Fitting an antibody Fv to a KTSC domain surface

A surface that mixes hydrophobic side chains with charges and exposed backbone sets a binder two tasks: it must cover the nonpolar atoms, and it must supply partners for the polar groups it takes away from water. The target here, a KTSC domain-containing protein from Erythrobacteraceae, presents such a site across its helices and their adjoining loops.

Target sequence: MLRATFSSSAISSASYNPVTGGLHIVFTSGRGYDFCGVPEAVWRGLCSAGSTGTFYNEVIRDHYQC

Starting antibody Fv: VH: QVQLQESGPGLVKPSETLSLTCTVSGGSINSPLYFSGWIRQPPGKGLEWIGSIYYNGSTKYNPSLKSRVTISVDTSKNQFSLKMNSMTAADTAVYYCARREFIFITGGGRGGLGGYQYWGQGTLVTVSS VL: QSALTQPPSVSGAPGQRVAISCTGSSANIGDSVNFHWYQQLPRTAPKLLIYGNDKRPSGVPDRFSGSQSGTSASLVITGLQPEDEADYFCQSLDDSLRAIVFGTGTKVTVL

The two are predicted to dock like this:
Amino acid sequence: MLRATFSSSAISSASYNPVTGGLHIVFTSGRGYDFCGVPEAVWRGLCSAGSTGTFYNEVIRDHYQC
Amino acid sequence: QVQLQESGPGLVKPSETLSLTCTVSGGSINSPLYFSGWIRQPPGKGLEWIGSIYYNGSTKYNPSLKSRVTISVDTSKNQFSLKMNSMTAADTAVYYCARREFIFITGGGRGGLGGYQYWGQGTLVTVSS
Amino acid sequence: QSALTQPPSVSGAPGQRVAISCTGSSANIGDSVNFHWYQQLPRTAPKLLIYGNDKRPSGVPDRFSGSQSGTSASLVITGLQPEDEADYFCQSLDDSLRAIVFGTGTKVTVL
Repeated sequence: MLRATFSSSAISSASYNPVTGGLHIVFTSGRGYDFCGVPEAVWRGLCSAGSTGTFYNEVIRDHYQC
Repeated sequence: QVQLQESGPGLVKPSETLSLTCTVSGGSINSPLYFSGWIRQPPGKGLEWIGSIYYNGSTKYNPSLKSRVTISVDTSKNQFSLKMNSMTAADTAVYYCARREFIFITGGGRGGLGGYQYWGQGTLVTVSS
Repeated sequence: QSALTQPPSVSGAPGQRVAISCTGSSANIGDSVNFHWYQQLPRTAPKLLIYGNDKRPSGVPDRFSGSQSGTSASLVITGLQPEDEADYFCQSLDDSLRAIVFGTGTKVTVL
């Protein structure tokens, strides 16, 4: 289980299971959301993005629904 | 080197459906590192994003066009396609397929989704009776 | 409003500096923004010129530079050359529409 924290206005933290492709994102509202089938390359992109919120909206949101 | 080529009819009658295909060569469309998309440009005017499709079939559409647009992918042919219903004269434009890549920057740079780096040559579609 | 606003035209003599603004609404913007720029020569497809606000793809001369401040971006061309006469478009994500938007476009004329 990999974990990251962000200084984004939208996303507080995330955790990723590289074995299952499971991704959990905690938003600054305090709500968590689960995503499925996420390739590790996408996880690395989220962690390295210049804007975490923009990356989420462009690459993850609506693309990896369980 | 990655290349994109649009194909489809250059003339469409009003109310009919436009169908365009983009063939990708020199790279696979079955990759989580790319988004494939359609952009159009009416003659003498600016660029309008139509929509995009991801390797897993997920789509996003311009809200102003969403009700009449479908983008699909055929990984066996390395192609993605645009269908647009109910064509009118206002839809006359050059239609481009394009792909944008996800950029990893090692060595301390910041990554993210890049711009549209790969474009087809464009195909003029005229809507006329 | 969702459009990215650019001046319709700018001009300069060879060797001069020109700047093109790209202004988005607050609805496009979170803490950071991700602007891209395209050059379109007459009767050709757009070409990616700047990505990620300020990065140049391989093959783009360093006389082209980009920057971002708040909800706005700027493309600067120094050492203006006749071949730079083209249309230039910015591009960003509109968070409220969850859609990619292009700027209104700027024609650069070399005098």

All structures here are computational predictions, and all outcomes are computed from their interfaces rather than measured. H: and L: mark the binder's heavy and light chains, target residues have no prefix, and numbering is sequential along each chain.

In the starting model, CDR-H2 meets H63 and Y64, CDR-H3 reaches from G45 to V59, and CDR-L3 lies against N57, E58, R61 and D62. Each candidate is made from, and compared with, the best design so far, called the template.

The candidate H:Y54→R/H:F104→N ranks far worse than the template. H:Y54 normally rests against H63 and Y64 and hydrogen-bonds to the latter, while H:F104 only grazes A41, R44 and G45. The candidate cannot be placed reliably on the target, so the loss of either aromatic ring could be responsible.

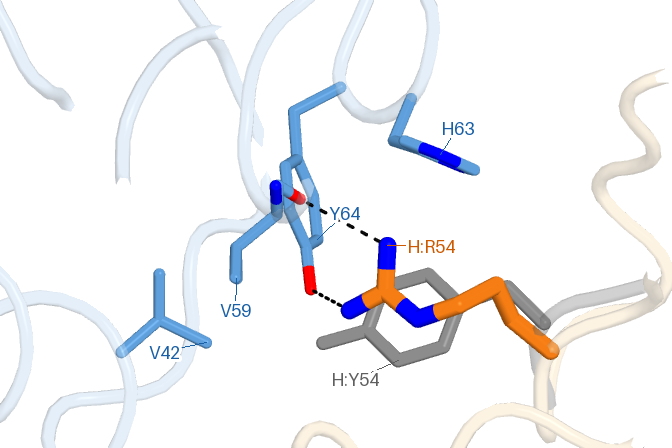
H:Y54→R is shown with the old side chain in gray, the new one in orange, and target residues V42, V59, H63 and Y64 in blue. Only one of the repeated predictions is pictured each time, with dashes for its possible hydrogen bonds; the text counts only contacts that most of the models share.

H:F104→P is predicted to diminish binding. The phenylalanine's light touch on A41, R44 and G45 gives way to no stable target contact. Proline has less reach and restricts the backbone, either of which may suit this part of CDR-H3 poorly.

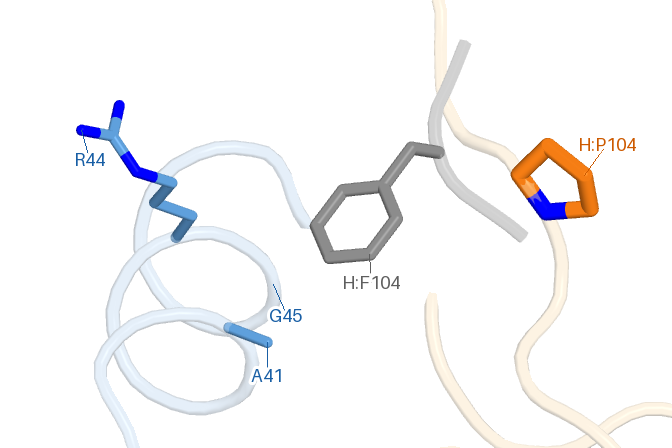
H:F104→P is shown beside target residues A41, R44 and G45.

H:N56→S/L:S32→G is a much poorer predicted binder. In the template, H:N56 hydrogen-bonds to the backbone of H63, and L:S32 in CDR-L1 brushes S51 and T54. Serine may be too short to keep the asparagine's bond, and glycine may loosen its loop, but no dependable bound model is available to check either idea.

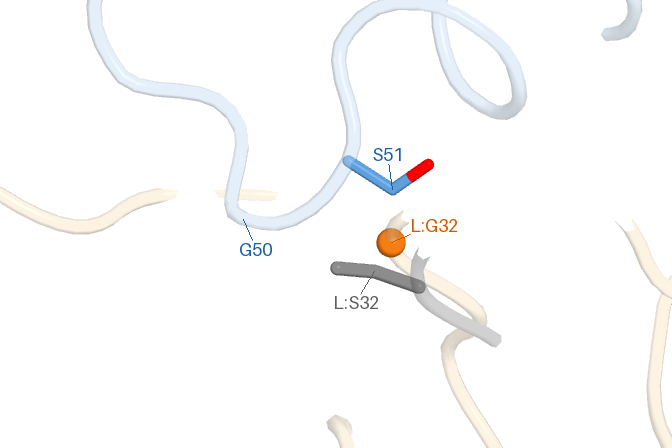
L:S32→G is shown near target residues G50 and S51.

H:K60→T underperforms in silico. This CDR-H2 lysine hydrogen-bonds to the backbone of N57 and lies against H63. A short, branched threonine probably cannot span both, although the candidate's placement is too uncertain to show its contacts.

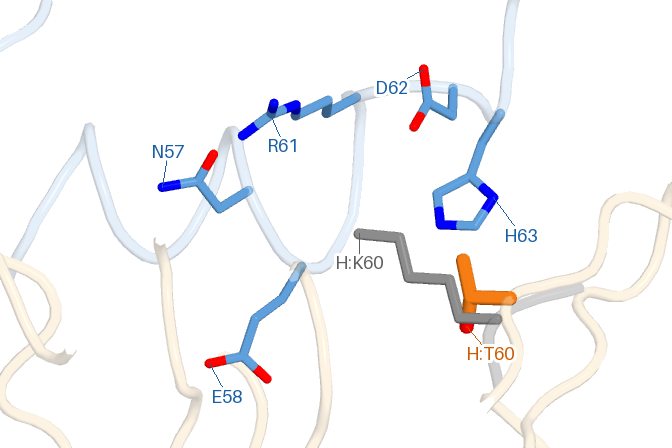
H:K60→T appears with target residues N57, E58, R61, D62 and H63.

H:S58→E/L:L93→E is predicted to be strongly deleterious. H:S58 sits against H63, and L:L93 against N57 and E58. The candidate yields no trustworthy pose. Adding carboxylates near the target's E58 and D62 plausibly causes repulsion, though the cost cannot be assigned to either mutation.

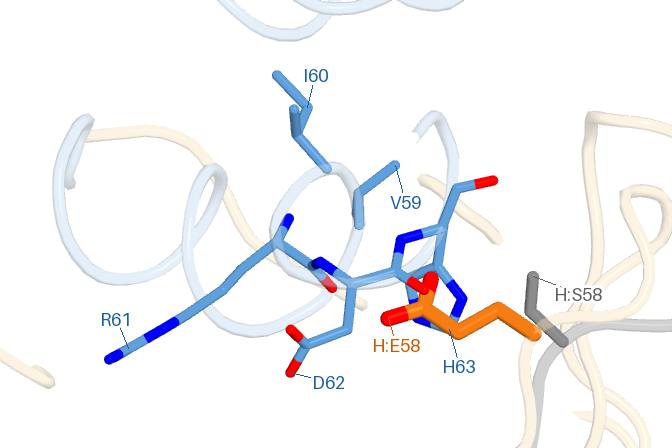
H:S58→E is laid onto the template's pose beside target residues V59 through H63.

L:L93→Y is predicted to boost binding greatly and is carried into the template. At this CDR-L3 position, tyrosine contacts N57 and E58 just as leucine does, so the partners alone do not explain the gain. A reasonable inference is that a broad ring with a polar tip covers this polar stretch of helix better than an aliphatic branch.

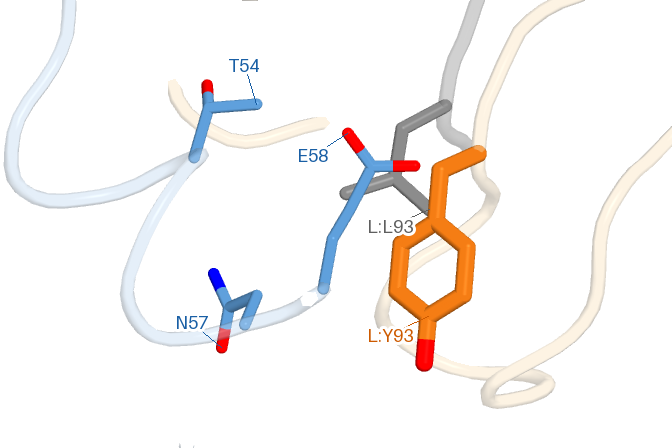
L:L93→Y is shown against target residues T54, N57 and E58.

H:F35→Y ranks far worse than this new template. The CDR-H1 phenylalanine nestles against V59 and H63. Tyrosine keeps the H63 contact but trades packing against V59 for a hydrogen bond to its backbone, and the binder shifts. H:F102 gains A41, while H:S58 stops packing against H63 and H:G111 loses its backbone bonds to S48 and G50. Accommodating the hydroxyl seems to cost more elsewhere than its bond returns.

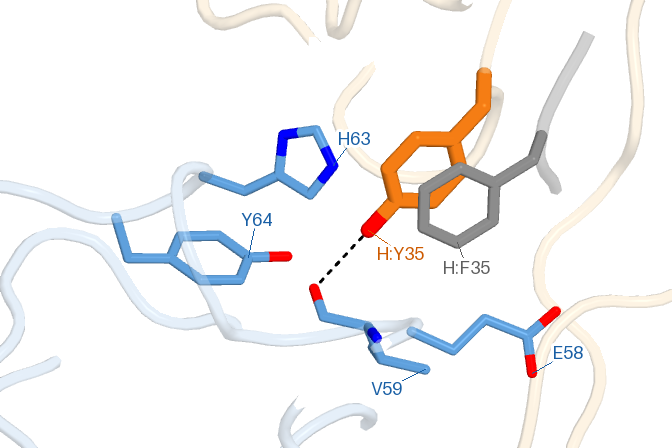
H:F35→Y is shown among target residues E58, V59, H63 and Y64.

With H:Y54→H/H:K60→Q, the candidate is a poorer predicted binder. Histidine still touches H63 and Y64, but its hydrogen bond goes to the H63 backbone instead of Y64. Glutamine keeps the lysine's bond to N57 without lying against H63. The binder moves, gaining contacts through H:P32, H:L33 and H:F102 but losing those of H:F35 with V59, H:S58 with H63 (a hydrogen bond) and H:R110 with G50. Similar local chemistry apparently need not preserve the wider fit.

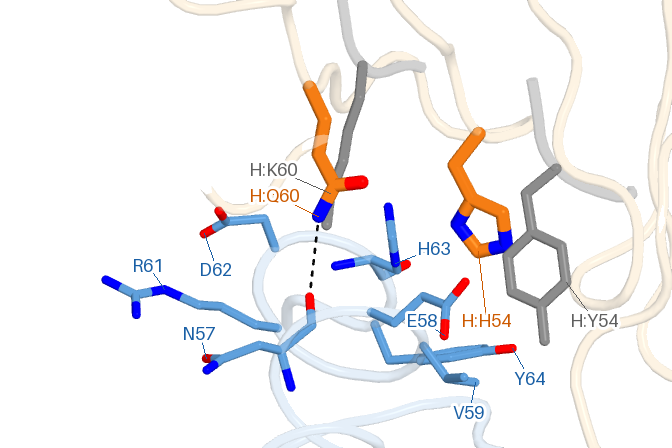
H:Y54→H/H:K60→Q is shown with target residues including N57, V59, H63 and Y64.

H:P32→Y/H:R110→N is predicted to be deleterious. In CDR-H1, tyrosine extends the proline's contact with P39 to A41 and V42. In CDR-H3, asparagine only skims S48, A49 and G50, where arginine rests on G50. The hydrogen bonds from H:S58 to H63 and from H:G111 to G50 disappear, which may outweigh the added nonpolar coverage.

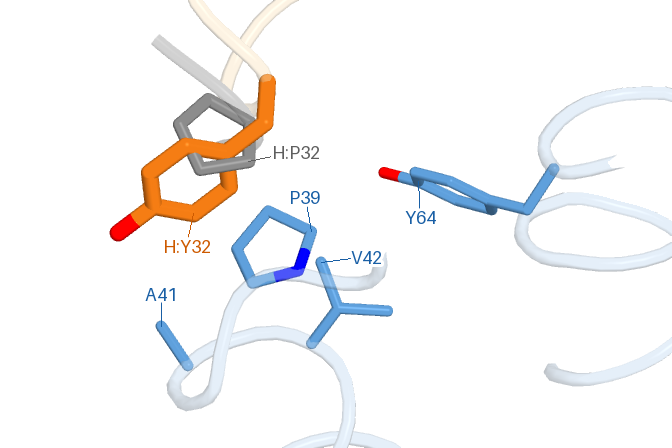
H:P32→Y appears beside target residues P39, A41, V42 and Y64.

H:K60→N underperforms by a wide margin in silico. Asparagine hydrogen-bonds to H63 but gives up the lysine's packing there and its bond to the N57 backbone, and L:D95 also loses its packing against N57. Together with the threonine and glutamine candidates, this suggests that the position needs enough length to engage N57 and H63 at once.

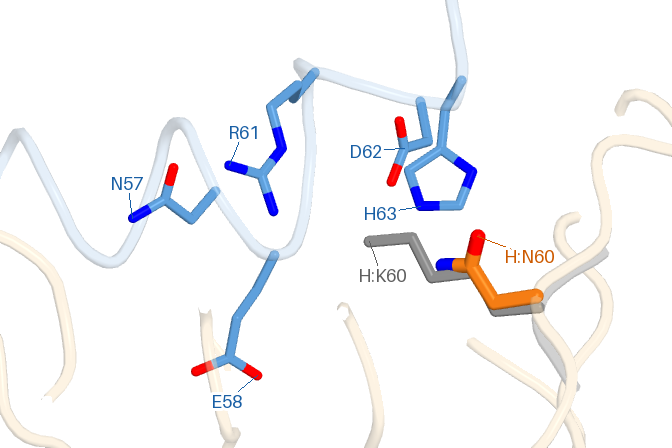
H:K60→N is shown with target residues N57, E58, R61, D62 and H63.

H:R110→G is a better predicted binder and becomes the template. The arginine's packing against G50 dwindles to a glancing touch, so added contact is not the explanation. Glycine may let the loop bend more comfortably next to H:G111, which bonds to the target backbone, or it may avoid the cost of confining a long, charged side chain.

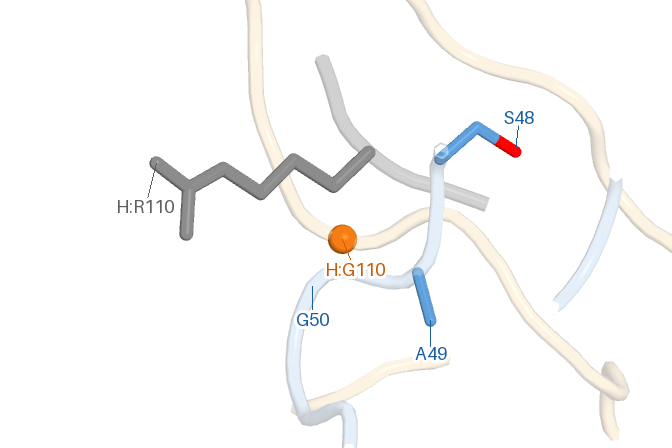
H:R110→G is shown next to target residues S48, A49 and G50.

H:Y54→I/H:L113→N ranks worse. Isoleucine retains H63 but loses both the packing and the hydrogen bond with Y64. Asparagine abandons the leucine's seat on E58 and V59 and scarcely reaches G50. H:P32 gains V42, but H:N56 loses its bond to H63, H:F102 its packing with V42, and L:D95 its packing with N57. Both mutations uncover target surface, so either may contribute.

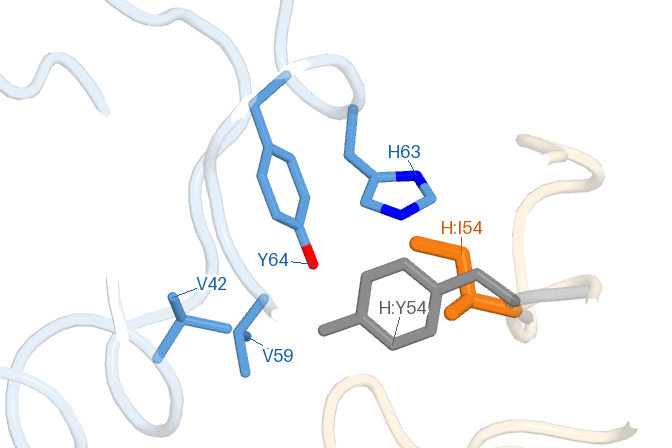
H:Y54→I appears with target residues V42, V59, H63 and Y64.

The mutation H:F104→L is predicted to diminish binding. In the current template, the phenylalanine lies against R44 and G45, whereas leucine makes only marginal contact with S48. As with proline, a nonpolar replacement falls short, suggesting that the ring's reach and flat face matter on this helix.

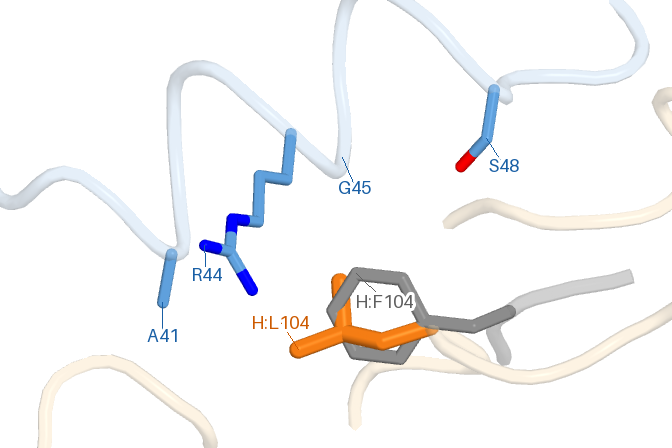
H:F104→L is shown beside target residues A41, R44, G45 and S48.

H:Y54→A/H:G110→R is a far poorer predicted binder. Alanine loses Y64 and hardly reaches H63, while the restored arginine contacts A49 and G50. H:P32 and H:L33 gain V42, H:F102 exchanges V42 and V59 for G45, and H:F104 leaves R44. Arginine already ranks below glycine on its own, and removing the tyrosine ring probably adds to that penalty.

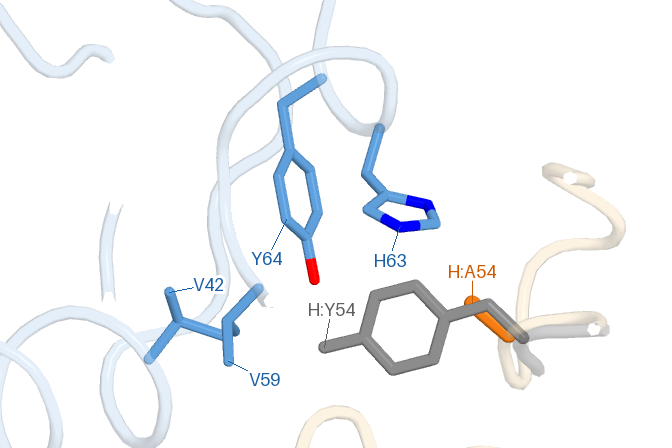
H:Y54→A is shown facing target residues V42, V59, H63 and Y64.

H:F102→I/H:I105→G outperforms the template in silico, and both mutations are carried forward. H:I102 keeps the phenylalanine's contacts with F55 and V59 while releasing V42. H:G105 makes a backbone hydrogen bond to S48, which the old isoleucine merely brushes, and H:F104 gains A41. Less bulk may let CDR-H3 settle more closely, although neither mutation is tested alone.

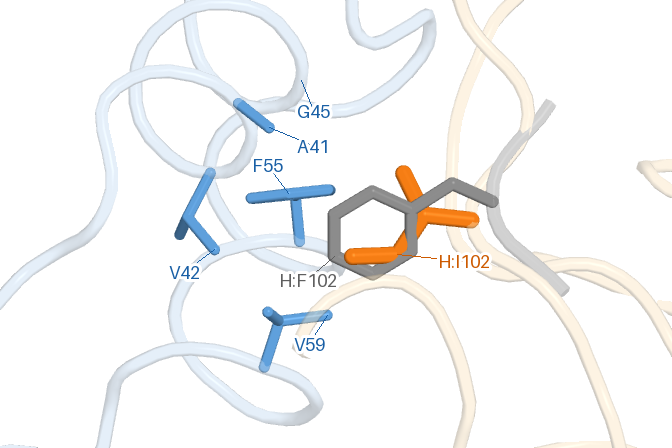
H:F102→I is shown among target residues A41, V42, G45, F55 and V59.

H:S58→T is predicted to be neutral, so serine stays. Threonine preserves the packing and hydrogen bond with H63 but lacks the serine's bond to the D62 backbone. A small hydroxyl-bearing side chain beside H63 appears to be sufficient.

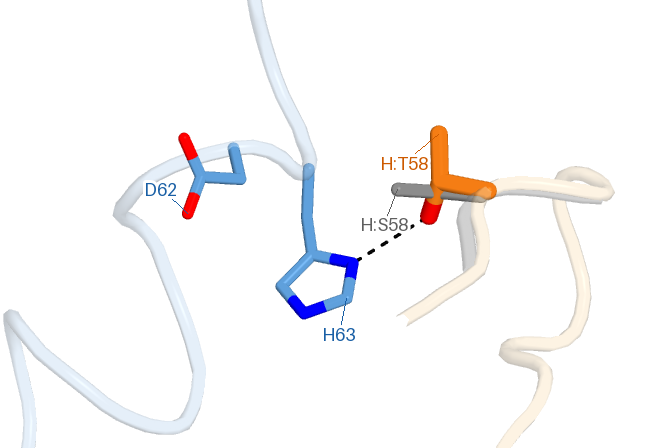
H:S58→T appears beside target residues D62 and H63.

L:R98→K ranks about level with the template and is not kept. Lysine retains the salt bridge to D62 and remains near the like-charged R61, though it no longer packs against that residue. The positive charge therefore seems more important than the shape of the group carrying it.

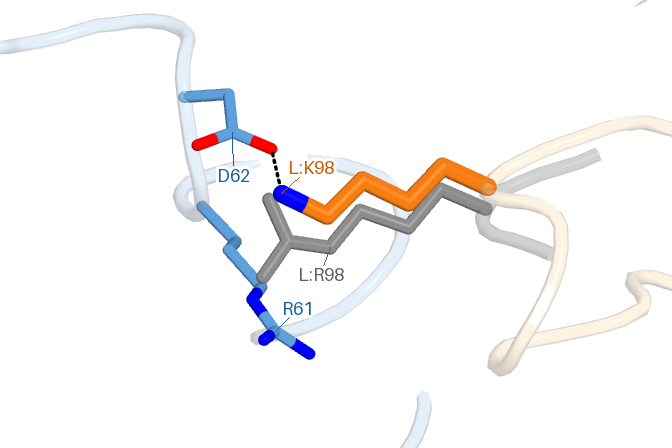
L:R98→K is shown with target residues R61 and D62.

L:N34→S leaves predicted binding about the same, and the template is unchanged. Serine keeps this CDR-L1 position against T54 but drops the asparagine's hydrogen bond to E58, while L:I29 gains contact with N57. Either that bond contributes little or the new contact may offset it.

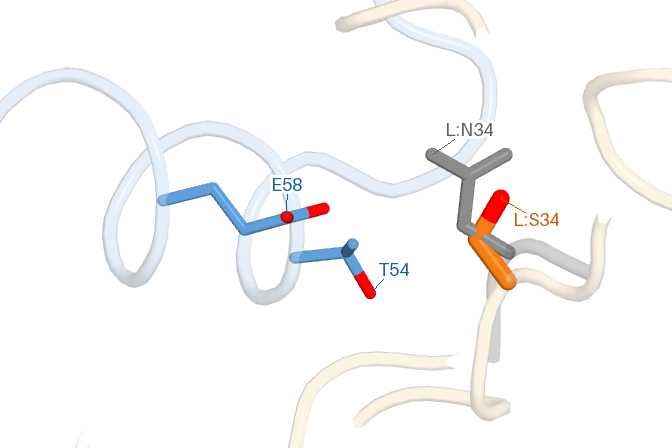
L:N34→S is shown near target residues T54 and E58.

The best design of the series carries H:F102→I/H:I105→G/H:R110→G/L:L93→Y. It ranks far better than the start, and its interface is predicted with confidence.

Final sequence: VH: QVQLQESGPGLVKPSETLSLTCTVSGGSINSPLYFSGWIRQPPGKGLEWIGSIYYNGSTKYNPSLKSRVTISVDTSKNQFSLKMNSMTAADTAVYYCARREIIFGTGGGGGGLGGYQYWGQGTLVTVSS VL: QSALTQPPSVSGAPGQRVAISCTGSSANIGDSVNFHWYQQLPRTAPKLLIYGNDKRPSGVPDRFSGSQSGTSASLVITGLQPEDEADYFCQSYDDSLRAIVFGTGTKVTVL

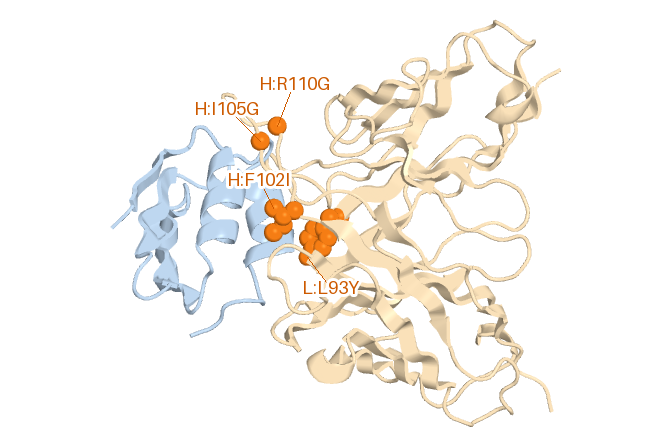
The whole final complex is shown with the target in pale blue, the binder in pale orange, and side chains that differ from the start as orange spheres.

Around the target's V59, H63 and Y64, the predictions favor phenylalanine at H:35 and a long lysine at H:60 that also reaches the N57 backbone. Tyrosine at H:54 appears well suited too, although every replacement comes paired with another mutation. H:N56 and a serine or threonine at H:58 supply hydrogen bonds to H63.

Along the helices, the models favor tyrosine at L:93 over N57 and E58, and phenylalanine at H:104 over A41, R44 and G45. Nonpolar H:I102 and H:L113 cover the patch formed by F55 and V59. Positive charges answer the acidic residues, with H:R100 paired to E58 and either arginine or lysine at L:98 paired to D62. Near S48 and G50, the preferred design uses glycines and makes its hydrogen bonds through the backbone.

The predictions argue against adding a hydroxyl at H:35, shortening H:60 or removing the ring at H:104. Less certainly, they disfavor acidic residues at H:58 and L:93 and a polar one at H:113. On this target, a new contact is worth pursuing mainly when the surrounding packing and backbone hydrogen bonds stay in place.